# Shaping a minibinder against a bacterial DUF5615 protein

A loop arginine stood out at this site on a bacterial DUF5615 domain-containing protein: the starting binder, 90 residues long, surrounded it with three glutamates and a phenylalanine.

Target sequence: MKILIDMNLSPDWVKVFEKYDIEAVHWCNIGSPCEKDTVIMEWARDNKYIVFTHDLDFGSLLAATGMETPSVIQVRTQNILPTSIENLVIFALRQFASELDSGALVTVDKAQSRVRILPIRRD

Starting binder: DDLREYLEEILDLIDKLEELVDRKADRFDKDFLRSELGQLKDIVEDLLDEVDGDDDDGSRFKGRSREKIMSIAEYIEDVAEEILEELESN

That arginine, target R76, met binder F32 and E36 from helix 2, and E82 and E86 from helix 3. Binder E82 also paired with target R114 and R116, while binder Y75 lay across target G59, S60, A63, L105, R116 and I120. Nothing was measured in a lab; every structure and effect here was predicted. Each design was built on the incumbent, the best one so far.

## 1. E74W and I83E

With E74W and I83E, the ranking stayed about level. Binder W74 lay against target R121 and R122 but gave up the salt bridge to R121. Binder E83 gained a bridge to target R76 as binder E86 lost its own, suggesting an even trade.

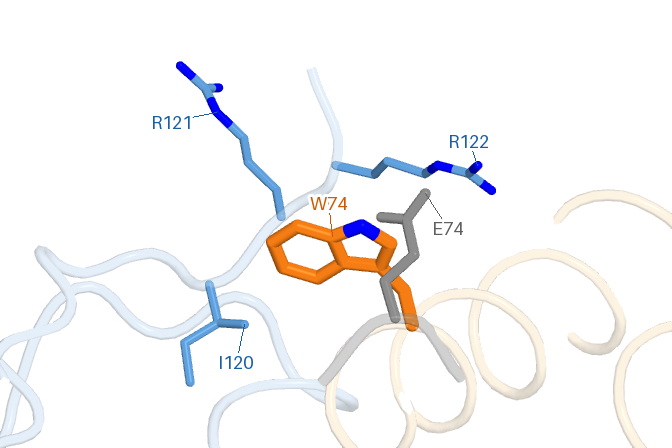
E74W near target R121 and R122, with the old side chain gray, the new one orange and target residues blue. Here and below, any dashes link polar atoms that lie close in one sampled model; some don't hold up in repeat predictions, and the text doesn't count them.

## 2. K68R and Y75W

K68R with Y75W was computed to be roughly neutral. On helix 3, the tryptophan reached target L56 but let go of L105 and R116, while binder R68 settled against target A64. The patch apparently tolerated a larger ring.

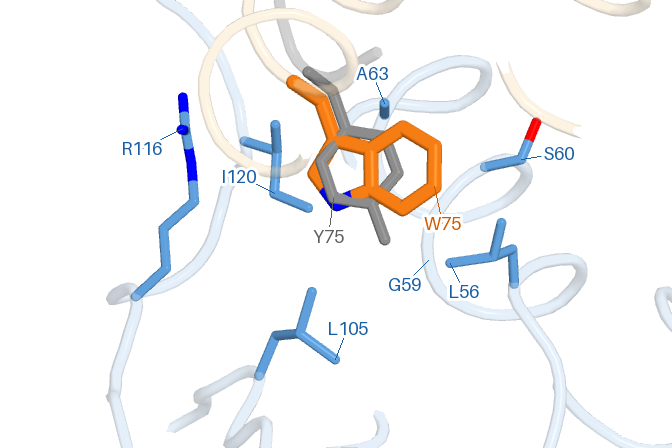
Y75W among target L56, G59, S60, A63, L105, R116 and I120.

## 3. L40A and S71N

L40A and S71N also made little difference. Shortening binder L40 nearly removed its contact with target L56, but binder V79 picked up that leucine, perhaps compensating. Binder N71, like the serine, only grazed the target.

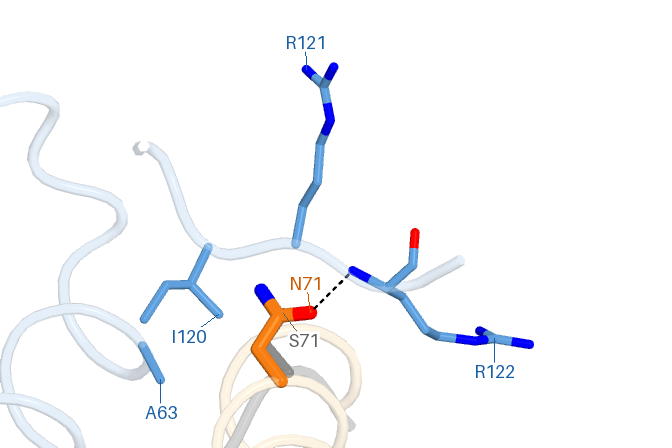
S71N beside target A63, I120, R121 and R122.

## 4. I43N and K68Q

The design carrying I43N and K68Q ranked alongside the incumbent. Binder position 43 brushed target S60, and position 68 target A64, both before and after, so probably little was at stake.

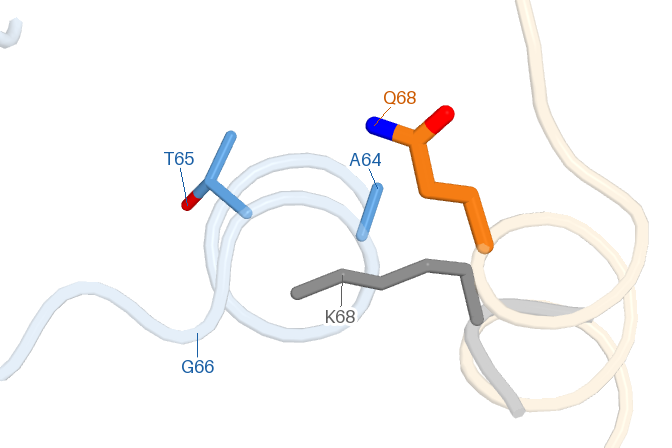
K68Q near target A64, T65 and G66.

## 5. E36Q and E82Y

E36Q with E82Y was expected to hurt badly. Both binder glutamates had paired with target R76, and E82 with R114 and R116 too. The variant could not be placed reliably, plausibly because two charges facing the arginines were gone.

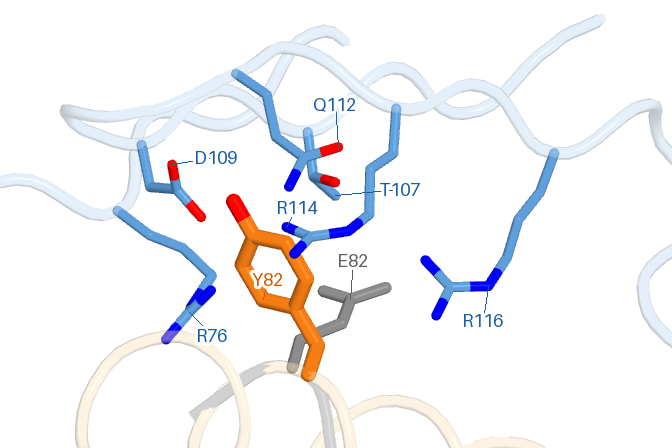
E82Y, overlaid on the earlier design's pose, with target R76, R114 and R116.

## 6. F32E, E36Q and S71R

Together, F32E, E36Q and S71R ranked lower. The binder lost the ring covering target R76, T77 and Q78 and the E36 charge, and acquired an arginine near target R121. No dependable pose emerged to show which mattered.

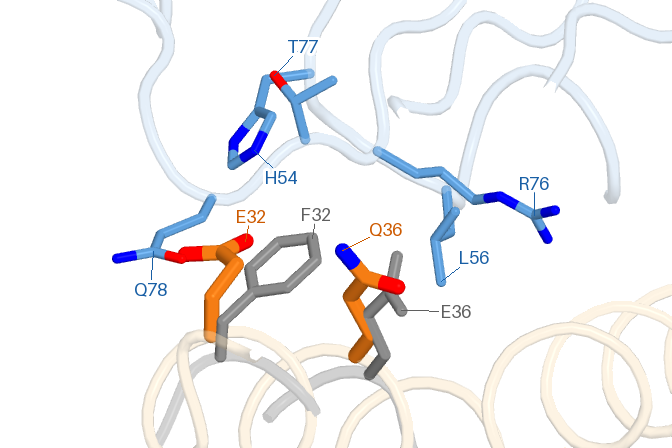
F32E and E36Q with target H54, L56, R76, T77 and Q78.

## 7. M70R and E82T

M70R plus E82T was computed to be unfavorable, and the binder's placement became uncertain. Binder M70 had made no consistent contact, so the likelier cause was threonine at 82, too short and uncharged to bridge the target's arginines.

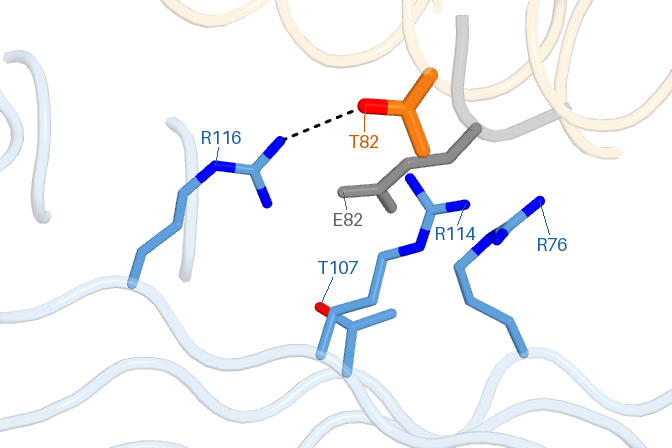
E82T with target R76, T107, R114 and R116.

## 8. Y75H and D78E

Y75H and D78E ranked far lower, again without a trustworthy pose. Histidine is smaller and more polar than tyrosine and may have covered the largely nonpolar patch poorly. Lengthening binder D78 could also have disturbed its bridge to target R121.

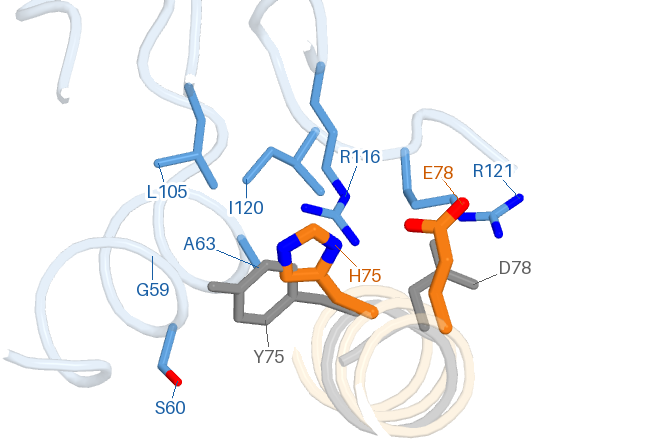
Y75H and D78E, overlaid on the earlier design's pose, with target A63, L105, I120 and R121.

## 9. L33Y and K68Q

L33Y with K68Q was expected to help, and this design replaced the starting binder as incumbent. Binder Y33 just reached target R76, where leucine had made no steady contact, and binder Q68 rested on target A64. Binder loop residue R60 also gained a salt bridge to target D57. K68Q had brought no gain in design 4, hinting at a role for the tyrosine or the combination.

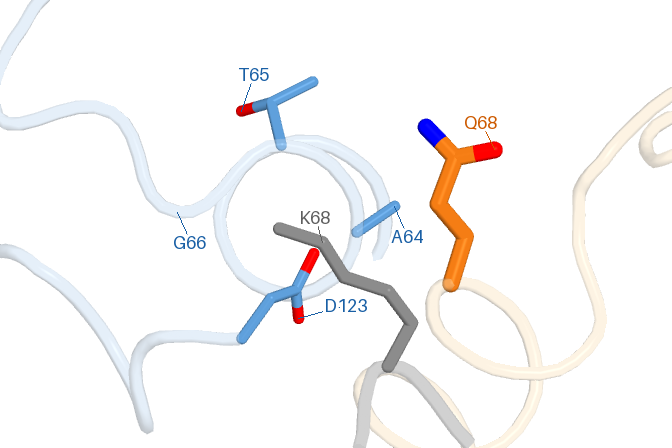
K68Q with target A64, T65, G66 and D123.

## 10. S35W, M70A and Y75F

S35W, M70A and Y75F ranked far higher, and all three were carried forward. On helix 2, W35 leaned on target H54, which serine had not reached. Binder F75 kept the tyrosine's partners and added target L56, while binder A70 stayed off the interface. Extra buried surface may explain the gain, though no substitution was tested alone.

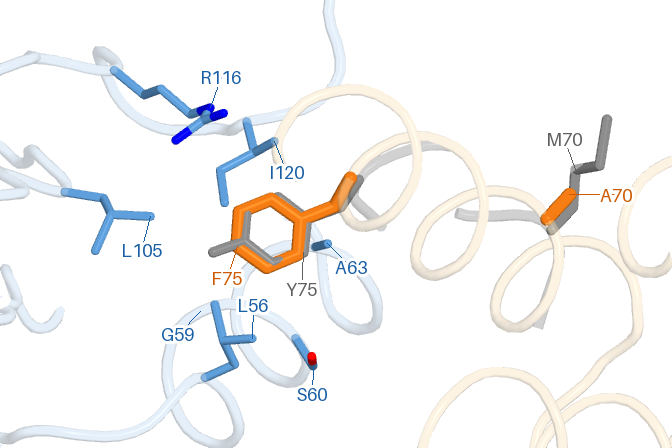
Y75F and M70A with target L56, G59, S60, A63, L105, R116 and I120.

## 11. E74Y and I83Q

The pair E74Y and I83Q was computed to be unfavorable. Binder Y74 met target R122 and removed a like charge near target D123, while binder position 83 still only skimmed target R76. These contacts did not explain the drop.

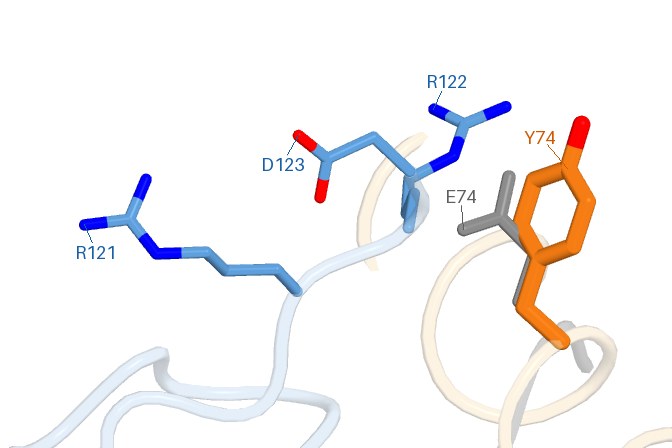
E74Y beside target R121, R122 and D123.

## 12. Y33F, R64K and E86A

Combining Y33F, R64K and E86A was expected to hurt. Binder positions 33 and 86 both lost touch with target R76, and the loop lysine kept only a glancing contact with target A64. Losing the E86 salt bridge was a plausible cause, although binder E82 regained one to the same arginine.

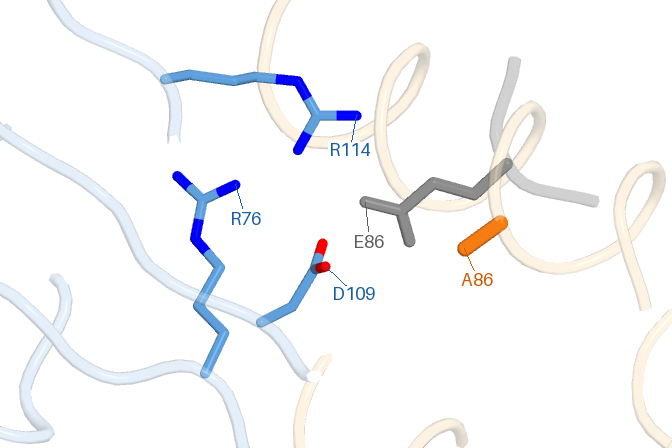
E86A with target R76, D109 and R114.

## 13. R60E and E82L

R60E and E82L ranked far below the incumbent. Reversing the charge of binder R60 broke its bridge to target D57. Binder L82 still lay against target R76 and R114, but the bridges to R114 and R116 vanished, and binder F75 lost target R116 and I120. Nonpolar contact seemingly could not replace charge pairing.

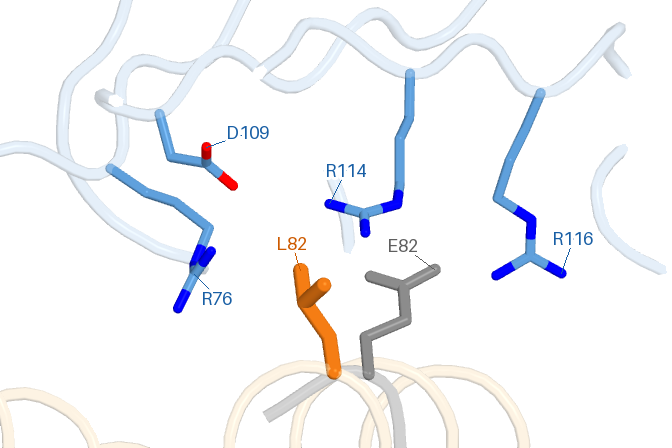
E82L among target R76, D109, R114 and R116.

## 14. D29H, L40V and R60H

D29H, L40V and R60H were computed to be strongly unfavorable. Binder H29 made a hydrogen bond to target Q78, but binder H60 abandoned target D57, and the shorter V40 hardly reached target L56. Since L40A had been tolerated in design 3, the lost salt bridge was the stronger suspect.

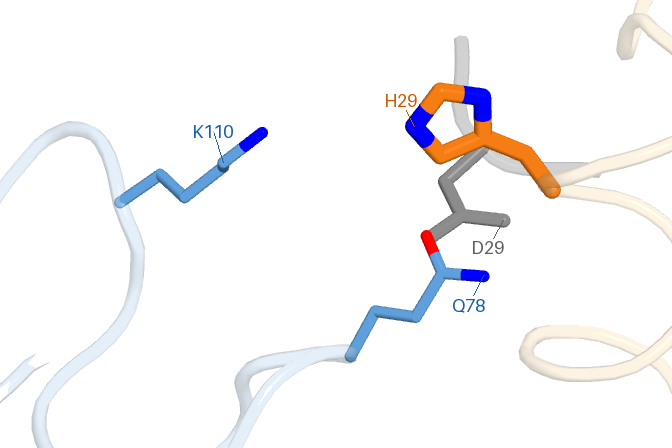
D29H near target Q78 and K110.

## 15. S71N and E74H

S71N with E74H ranked higher and became the incumbent. Binder H74 lay against target R122, removing an acid from beside target D123, and binder N71 also edged toward R122. Tryptophan and tyrosine at 74 had reached that arginine in designs that did not improve, so this contact alone could not account for the gain.

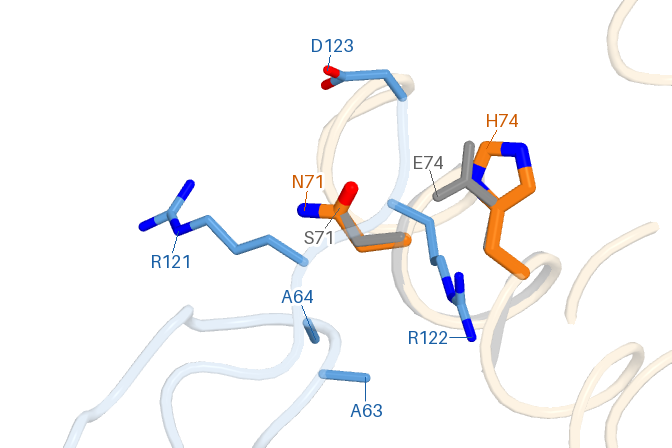
S71N and E74H with target A63, A64, R121, R122 and D123.

## 16. I72A and F75Y

I72A and F75Y were computed to be favorable, and both were kept. Binder A72 retained target A64 but released S60, and the restored Y75 gave up target L56. Meanwhile binder Q39 settled against target D55 and L56, hydrogen bonding to the L56 backbone. The smaller alanine may have let the helices reseat, but its effect was not isolated.

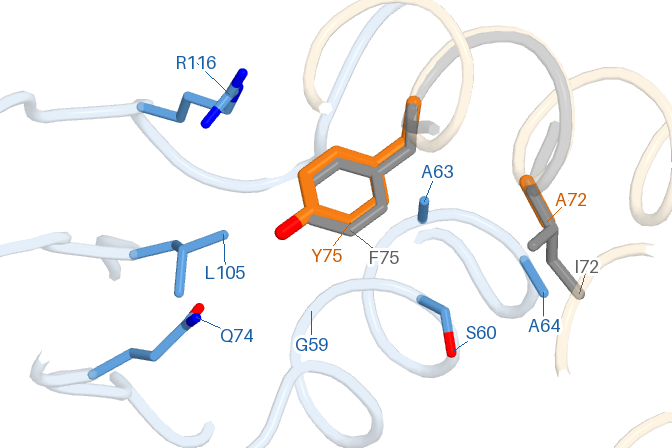
F75Y and I72A with target G59, S60, A63, A64, L105 and R116.

## What this target wants from a binder

Design 16 was the best overall, ranking far above the start with a confidently predicted interface. It carried L33Y, S35W, K68Q, M70A, S71N, I72A and E74H.

Final binder: DDLREYLEEILDLIDKLEELVDRKADRFDKDFYRWELGQLKDIVEDLLDEVDGDDDDGSRFKGRSREQIANAAHYIEDVAEEILEELESN

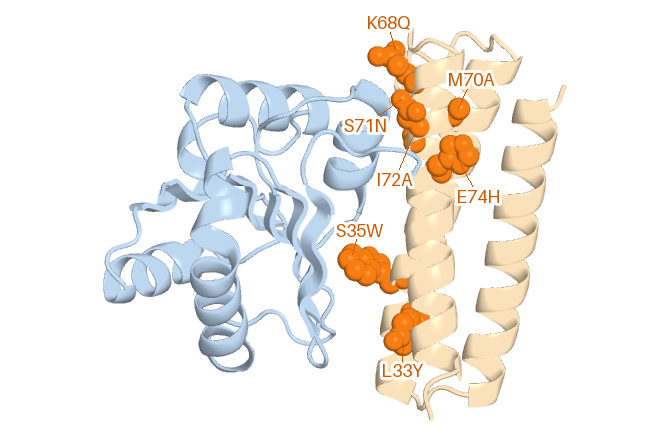
The final complex, with the target pale blue, the binder pale orange and side chains that differ from the start as orange spheres.

The predictions favored an aromatic center flanked by matched charges. At binder position 75, tyrosine or phenylalanine covered the patch around target G59, A63 and L105. Binder E82 paired with target R114 and R116, E85 with R114, and E36 and E86 with R76, while binder R60 answered target D57.

Around that core, the favored binder placed F32 on the target's R76–Q78 loop, W35 on target H54, and Q39, L40 and I43 around target L56. Binder Q68 and the small A72 met target A64, and the polar N71 and H74 engaged target R122.

The predictions argued against replacing binder E82 or R60, stripping other acids from around target R76, or putting histidine at binder position 75. Every such design ranked lower, although each carried other substitutions, so these preferences remain inferences.